Q: The target is an HMA domain-containing protein from the Bacteroidota/Chlorobiota group: MEVFVFKTNIYRLNHLEKLKPVINNHKGIQAWSVDLQDIDKVLRVEAELSSPAEIIHLVNKAGFYCEELPD

The starting binder is an antibody Fv: VH: QVQLVQSGGGLVKPGGSLRLSCAASGFTDNYNPMSWIRQAPGKGLEWVSDIMQNGAPIEYADFVKGRLTISRDNVKNSMYLHMNSLRVEDTAVYYCARYEGHGLVWGQGTLVTVSA VL: EIVMTQSPGTLSLSPGETATLSCRASQMLINNLFAWYQQRRGQAPRLLIYGASKRATDTPDRFRGSGSGTDFILTISRLEPEDFAVYYCQYDSYNSYTFGQGTKLEIK

Predicted complex (target, then binder):
């Protein structure tokens, strides 16, 4: 189980609703959340994945900016 | 420090068109969402539209959908509102805004007057 | 849709007094999405309070936000001349920004 964190521009409730089906249909993702109060709108993902690239692609396909945050 | 400088606006007859511009500076990236919010004379604030960094998603208030088009040029760090088929009730100060940190940073406002 | 109703519409006070401004929502709100903005005459709005109770960087400590759910309060202690302005509550609604109609704080 790996934890990945990302900076995003997801700042509204309807953005979360748009992201849900894209992320929730991925078998490798166990849990996720977006902190709308954080200035980076941090997306936190718990996943059985070898790299963050798949998550970045999913978020970009939903129409949002996504950048991995450094450790 | 983020600064938003607006231009455009003026007097136009009903049915006319205008383009409002908003130039942003004082930031290190262009990923922040931007918005238009208006204020009719003596009235409160009313949200008009949003645009994300990549030009989508775009959201419009129901009352302006179809008549106003929001766009964004990240090379020029600018946002635009192309206004068509203007009505007297569209008379307002139009503010551009950019979501920074915990809320909106606003431009100085541009007056649009629609009068016969 | 969410409707936010501010009261009073106009509040007349003197410098040094304490102002209490109310915002009531038509449904339960998420506190983290609720904010207060100040608009001085002839100026653009500026953020005062975010997350219902947290002061923005340049907001003096005499400004206090409180409340939750459907009822929110902005308290301004020891009013200064520059505090006489219009105040708006604002919510990050599902797909838009919703504003209250404003409370004008004017000098008596």
């Amino acid at each position: 189980m790996e934890v990945f964190v990302f900076k995003t521009n997801i700042y509204r409730l309807n953005h979360l609703e748009k992201l849900k089906p894209v992320i929730n249909n991925h078998k490798g993702i166990q849990a996720w959340s977006v902190d709308l109060q954080d200035i980076d709108k941090v997306l936190r993902v718990e996943a059985e994945l070898s790299s963050p690239a798949e998550i970045i692609h999913l978020v970009n396909k939903a129409g949002f900016y996504c950048e991995e945050l450094p450790d | 420090q983020v600064q938003l400088v607006q231009s455009g606006g003026g007097l136009v007859k009903p049915g006319g068109s205008l383009r409002l511009s908003c130039a942003a500076s004082g930031f290190t990236d262009n990923y922040n969402p931007m918005s238009w919010i208006r204020q009719a004379p003596g009235k409160g604030l009313e949200w008009v539209s949003d645009i994300m960094q990549n030009g989508a998603p775009i959201e419009y208030a129901d009352f302006v959908k179809g008549r106003l088009t929001i766009s964004r040029d990240n090379v020029k760090n600018s946002m635009y509102l192309h206004m068509n088929s203007l009505r007297v009730e569209d008379t307002a100060v139009y503010y551009c805004a950019r979501y920074e940190g915990h809320g909106l940073v606003w431009g100085q406002g541009t007056l649009v007057t629609v009068s016969a | 849709e969410i409707v936010m109703t501010q009261s009073p519409g106009t509040l007349s006070l003197s410098p040094g007094e304490t102002a209490t401004l109310s915002c009531r929502a038509s449904q339960m709100l998420i506190n983290n999405l609720f904010a207060w903005y100040q608009q001085r005459r002839g100026q653009a709005p500026r953020l005062l309070i975010y997350g219902a109770s947290k002061r923005a960087t340049d907001t003096p400590d005499r400004f206090r936000g409180s409340g939750s759910g459907t009822d929110f309060i902005l308290t301004i202690s020891r009013l200064e001349p520059e505090d006489f302005a219009v105040y708006y509550c604002q919510y990050d609604s599902y797909n838009s920004y919703t504003f209250g109609q404003g409370t004008k704080l004017e000098i008596k």

Where do they meet?

A: The site spans target loop residues, including N9, Y11, R12, Q37, I39 and G63 to Y65, and helical ones such as L13, N14 and K18. Binder residues are marked heavy or light, with sequential numbering along each chain; unmarked residues are the target's. All structures and binding outcomes here are computed, not measured. Each step builds on the best design so far, the reference.

Q: The first step is heavy Y99->R/light N32->V. The tyrosine rests against target Y11 and K41, the asparagine against Q37. Is this variant going to bind worse?

A: No, it is predicted to bind better, and becomes the reference. Heavy R99 keeps the Y11 contact, though near the like charge of K41. Light V32 touches Q37 and takes over L36 from light L33. That nonpolar contact may help, but neither change is tested alone.

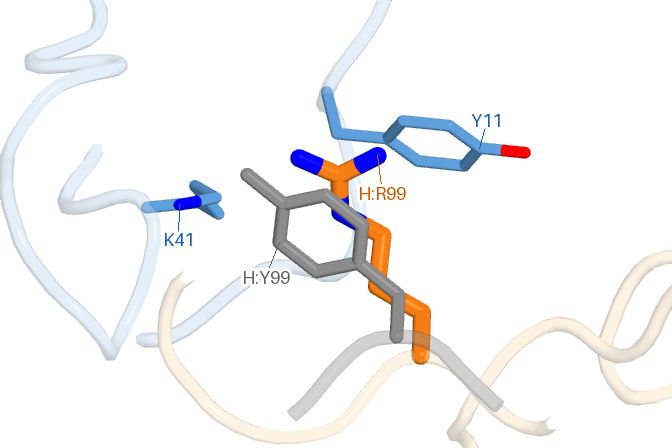
Heavy Y99->R beside target Y11 and K41, with the old side chain gray, the new one orange and target residues blue. In every panel, a dashed line is a polar contact in that particular model; the description keeps to bonds found in a majority of the models.

Q: Heavy E59 hydrogen-bonds to N14 and forms a salt bridge with K18, while light L33 touches L13. Does heavy E59->L/light L33->I lose affinity?

A: Yes, a loss is predicted, so the reference stands. Light I33 still meets L13, and heavy L59 lies against R12. Giving up the glutamate's polar bonds is a plausible cost.

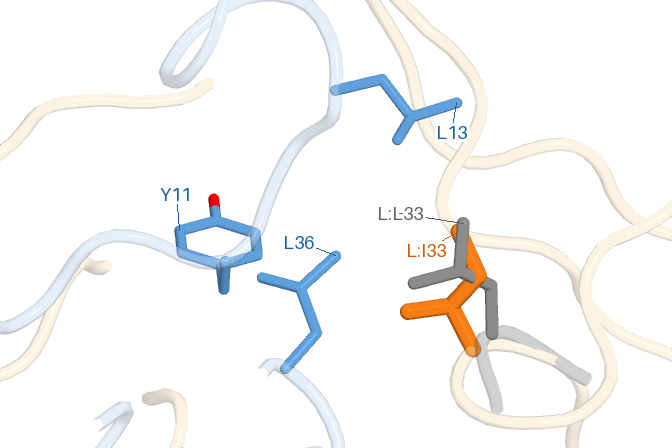
Light L33->I with target Y11, L13 and L36.

Q: Light Y94 lies along L13, N14 and E17, and light S96 grazes R12. How does light Y94->P/S96->W stack up against the reference?

A: Behind it in predicted binding. Proline keeps the backbone hydrogen bond to N14 but loses the ring's packing, and tryptophan hardly engages R12. Heavy E59 also loses its bond to N14. The lost aromatic surface probably goes uncompensated.

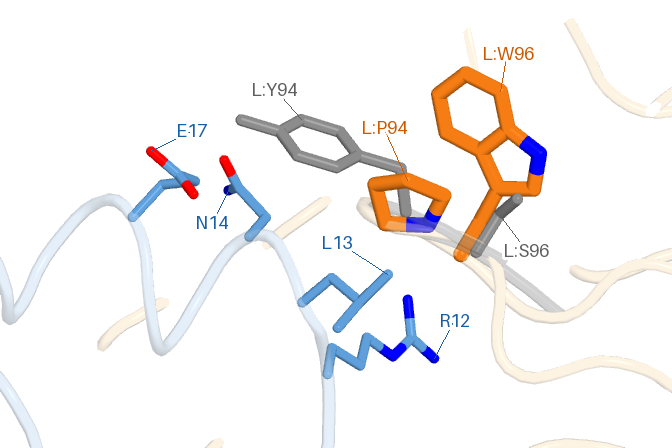
Light Y94->P/S96->W with target R12, L13, N14 and E17.

Q: Heavy P57 only brushes K18 and G63. How does heavy P57->I change affinity?

A: It is predicted to raise it greatly, and is carried forward. Isoleucine settles against K18, G63 and F64. Its branched hydrocarbon likely fills space beside the lysine's aliphatic stem and the phenyl ring that proline leaves open.

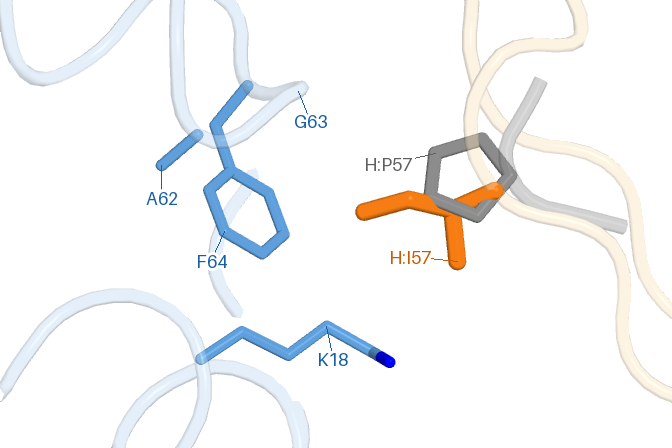
Heavy P57->I with target K18, A62, G63 and F64.

Q: Heavy P33 sits against N9 and Y11, and heavy G101 skims I39 and K41. Weaker or stronger with heavy P33->A/G101->Q?

A: Much weaker, by prediction. Glutamine reaches I39, but alanine retains only Y11, and heavy D50 loses its hydrogen bond to that tyrosine. Either change could be disturbing the fit around Y11.

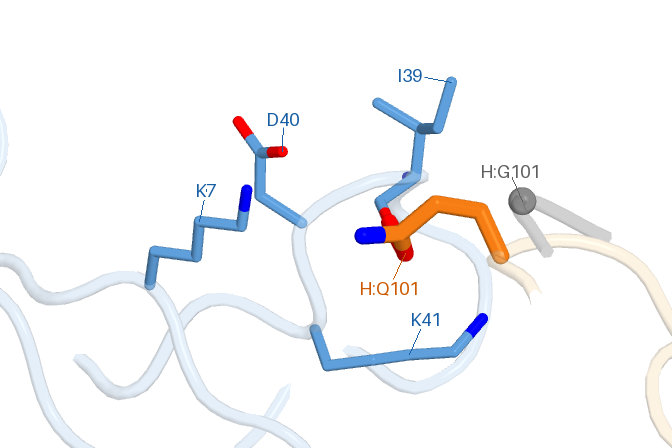
Heavy G101->Q with target K7, I39, D40 and K41.

Q: Heavy M52 nestles among N9, Y11, H15 and F64. Will heavy M52->L bind worse?

A: Yes, worse in the model. Leucine misses N9, while heavy P33 loses contact with N9 and heavy Q53 with F64. Methionine's flexible, unbranched chain seems to fit here in a way that similar hydrophobicity cannot replace.

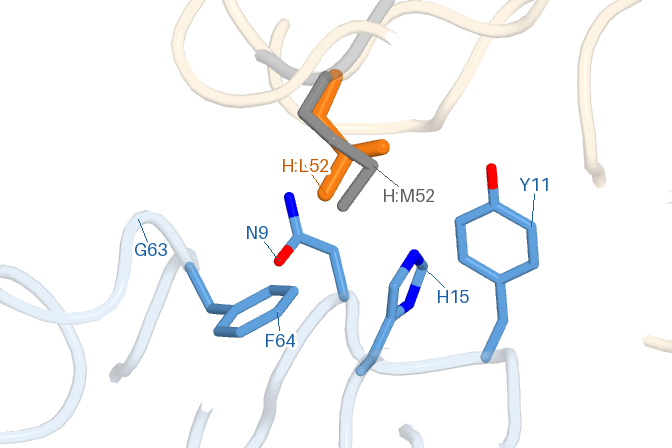
Heavy M52->L with target N9, Y11, H15, G63 and F64.

Q: Heavy D50 makes a hydrogen bond to Y11 and a salt bridge with R12. Does heavy D50->S cost affinity?

A: Yes, the predicted loss is large. Serine hydrogen-bonds to R12, but both original interactions go. Heavy E59 picks up a salt bridge with R12 without rescuing the design, suggesting that the carboxylate's exact placement matters.

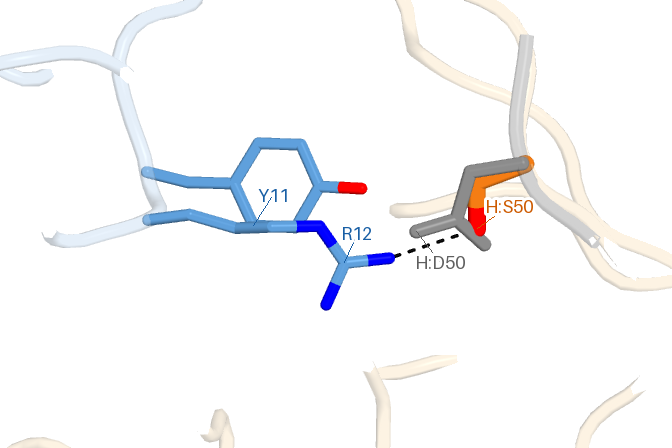
Heavy D50->S with target Y11 and R12.

Q: Heavy G101->R replaces the glycine at the edge of I39 and K41. How does it compare with the reference?

A: Far behind in computed binding. Arginine contacts I39 and light Y97 gains a hydrogen bond to Y11, but heavy P33 loses N9. Added bulk may shift the loop, and positive charge near K41 may add a penalty.

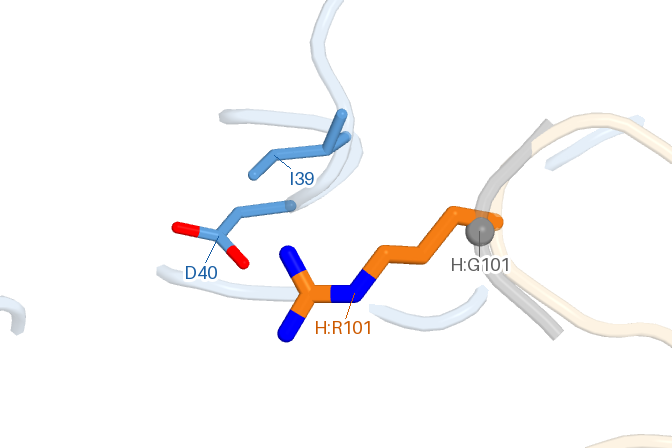
Heavy G101->R with target I39 and D40.

Q: What does heavy G101->H, at that same lightly engaged glycine, do to affinity?

A: It probably lowers it, according to the model. Histidine also meets I39, with the same shifts at light Y97 and heavy P33. Since it is mostly uncharged, glycine's small size or backbone freedom looks important in itself.

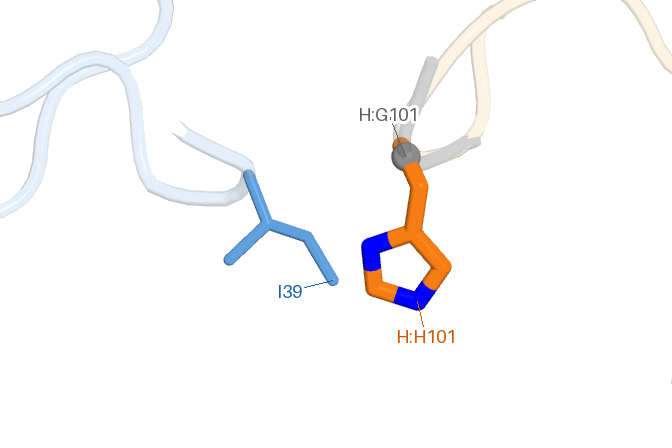
Heavy G101->H with target I39.

Q: Heavy P33->V/G101->Y replaces the proline against N9 and Y11 along with that glycine. Weaker or stronger?

A: Much weaker is the prediction. Valine holds only Y11, and tyrosine scarcely reaches I39 and K41. Heavy M52 loses N9 and Y11, and heavy Q53 loses its bond to the G63 backbone. The pair appears to unseat neighbors while adding little.

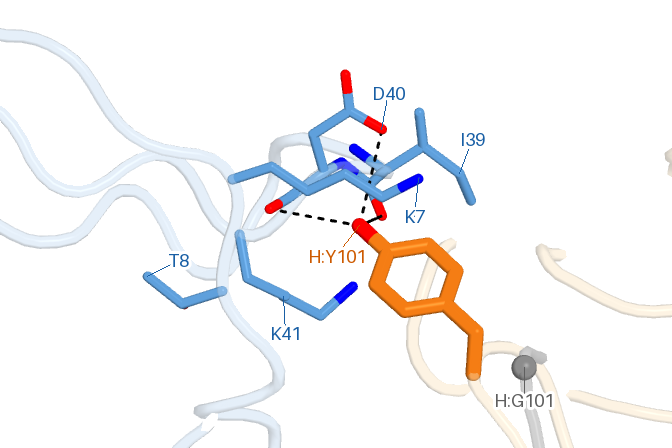
Heavy G101->Y with target K7, T8, I39, D40 and K41, the old binder laid onto the new pose.

Q: Light S93 has only glancing contact with R12, while light S96 now hydrogen-bonds to it through the backbone. Is light S93->T/S96->P going to bind worse?

A: Yes, far worse, as modelled. Threonine gains a backbone bond to R12, but proline has no stable target contact. Light Y94 loses its backbone pairing with N14, and light Y97 leaves Y11. Proline lacks an amide hydrogen and restricts the backbone, so it may distort this loop, though its effect is not isolated.

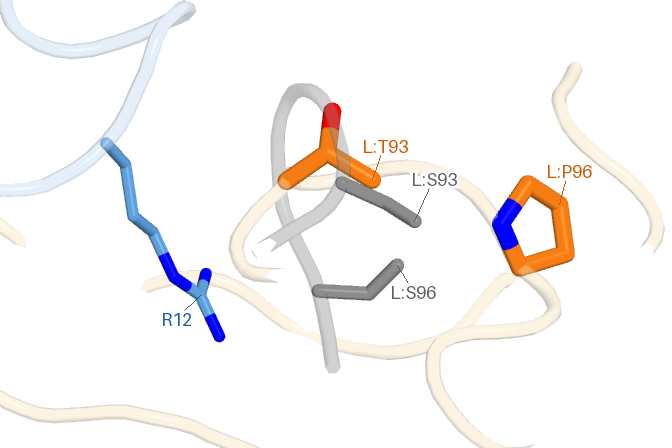
Light S93->T/S96->P with target R12.

Q: Heavy Y31 touches K7 and Y65, hydrogen-bonding to K7 and, by its backbone, to N9. Light D92 just grazes Y11. Does heavy Y31->V/light D92->T lose affinity?

A: No, it gains predicted affinity and becomes the reference. Valine gives up K7 but keeps N9 and Y65, and threonine fits against Y11. Light S93 and light Y94 add backbone bonds to R12 and N14, respectively. A neutral neighbor may suit the Y11 ring better than a carboxylate, but the gain belongs to the pair.

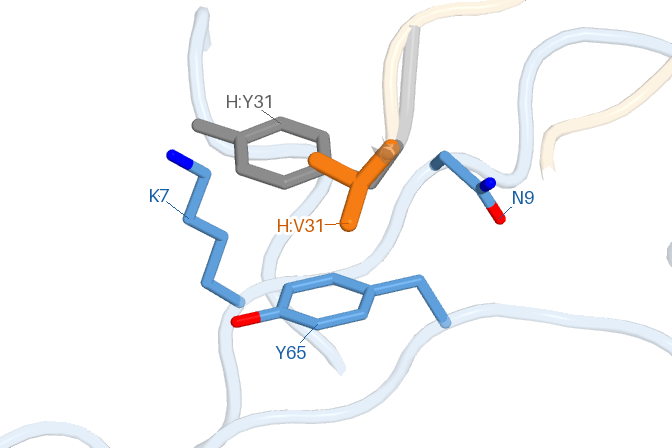
Heavy Y31->V with target K7, N9 and Y65.

Q: Heavy D50 bonds to Y11 and R12, and heavy M52 contacts N9, Y11, H15 and F64. Where does heavy D50->W/M52->Y stand against the reference?

A: Far behind in predicted binding. The model cannot place this variant reliably, so its contacts are unknown. Large rings may overcrowd the area, besides removing the aspartate's charge.

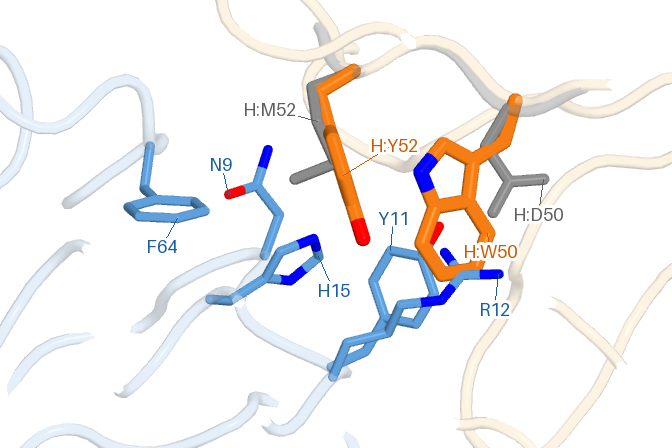
Heavy D50->W/M52->Y with target N9, Y11, R12, H15 and F64, the variant laid onto the earlier design's pose.

Q: Heavy I57 rests on K18, G63 and F64, and light N95 brushes R12 and N14. How does heavy I57->F/light N95->D affect affinity?

A: It is expected to lower it. Phenylalanine meets N14, H15 and K18, leaving G63 and F64, while aspartate remains peripheral. The ring may fit isoleucine's niche poorly, although the new charge could also contribute.

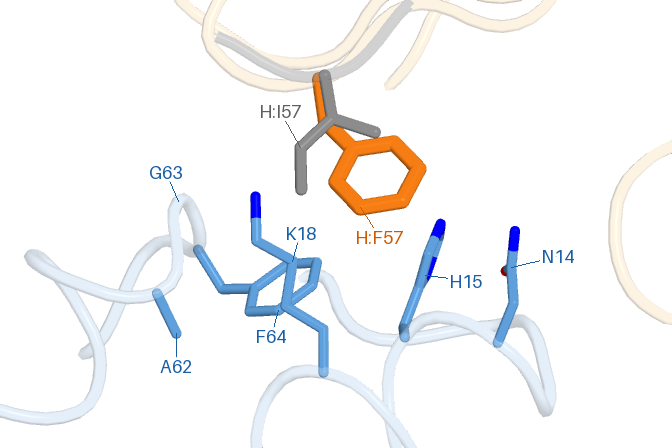
Heavy I57->F with target N14, H15, K18, A62, G63 and F64.

Q: Heavy Q53 hydrogen-bonds to N9 and the G63 backbone and lies against F64 and Y65. Light Y97 touches Y11. Weaker or stronger with heavy Q53->N/light Y97->D?

A: Neither: predicted binding is about level, and the reference stays. The shorter asparagine keeps only the N9 bond, while light D97 forms a salt bridge with R12. Heavy R99 also no longer sits close to K41. Gains and losses may cancel.

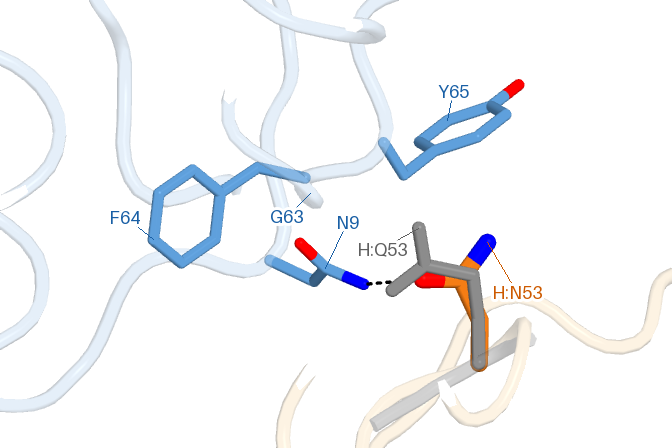
Heavy Q53->N with target N9, G63, F64 and Y65.

Q: Heavy I57->Q replaces the isoleucine against K18, G63 and F64. Will it bind worse?

A: Yes, the prediction is worse. Glutamine keeps those contacts and adds hydrogen bonds to K18 and the A62 backbone, though light Y94 loses a backbone bond to N14. The contacts do not readily explain the result; stripping water from the amide may cost more than its bonds return.

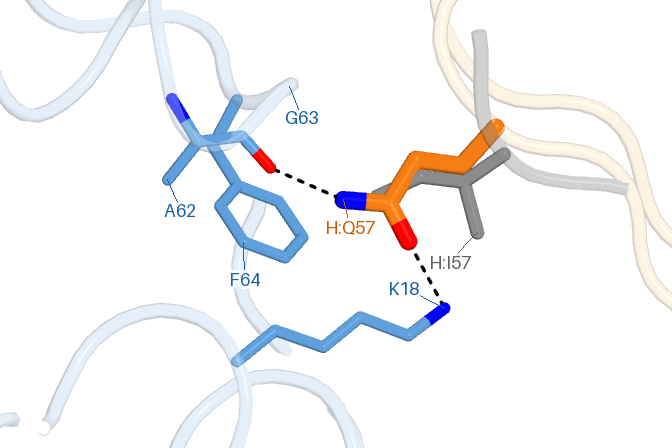
Heavy I57->Q with target K18, A62, G63 and F64.

Q: Which design is best overall?

A: The one carrying heavy Y31->V/P57->I/Y99->R and light N32->V/D92->T. It is predicted to bind far better than the start, with a confidently modelled interface. Its sequence is: VH: QVQLVQSGGGLVKPGGSLRLSCAASGFTDNVNPMSWIRQAPGKGLEWVSDIMQNGAIIEYADFVKGRLTISRDNVKNSMYLHMNSLRVEDTAVYYCARREGHGLVWGQGTLVTVSA VL: EIVMTQSPGTLSLSPGETATLSCRASQMLINVLFAWYQQRRGQAPRLLIYGASKRATDTPDRFRGSGSGTDFILTISRLEPEDFAVYYCQYTSYNSYTFGQGTKLEIK

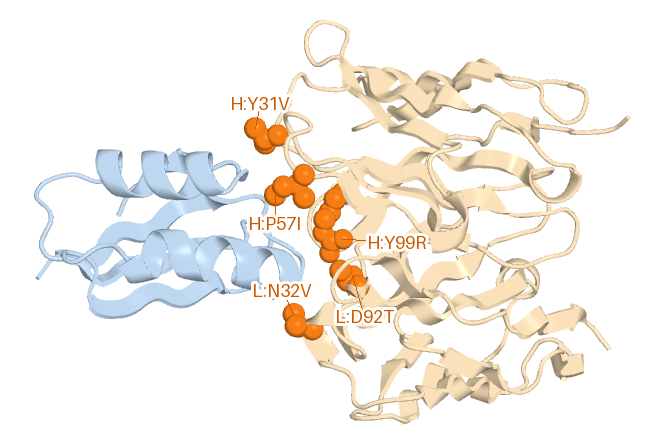
The whole final complex, with the target pale blue, the binder pale orange and side chains that differ from the start as orange spheres.

Q: What does this target want from a binder?

A: The predictions favor a close fit around target Y11 and R12, with aspartate at heavy 50 bonding to both and flexible methionine at heavy 52 spanning N9, Y11, H15 and F64. At heavy 57 they favor a branched aliphatic side chain against K18, G63 and F64, the clearest single gain. Heavy 101 does best as glycine.

Evidence from paired changes is less direct. It supports compact valine or threonine at heavy 31, light 32 and light 92, and accommodates arginine at heavy 99. It also favors keeping heavy P33 against N9 and Y11, heavy E59 bonded to N14, the light Y94 ring along the helix, and light S96 with its backbone bond to R12.

The predictions argue against bulk at heavy 101, large rings at heavy 50 and 52 together, and probably prolines at light 94 and 96. Extra hydrogen bonds are no assurance of improvement where a nonpolar side chain already fits.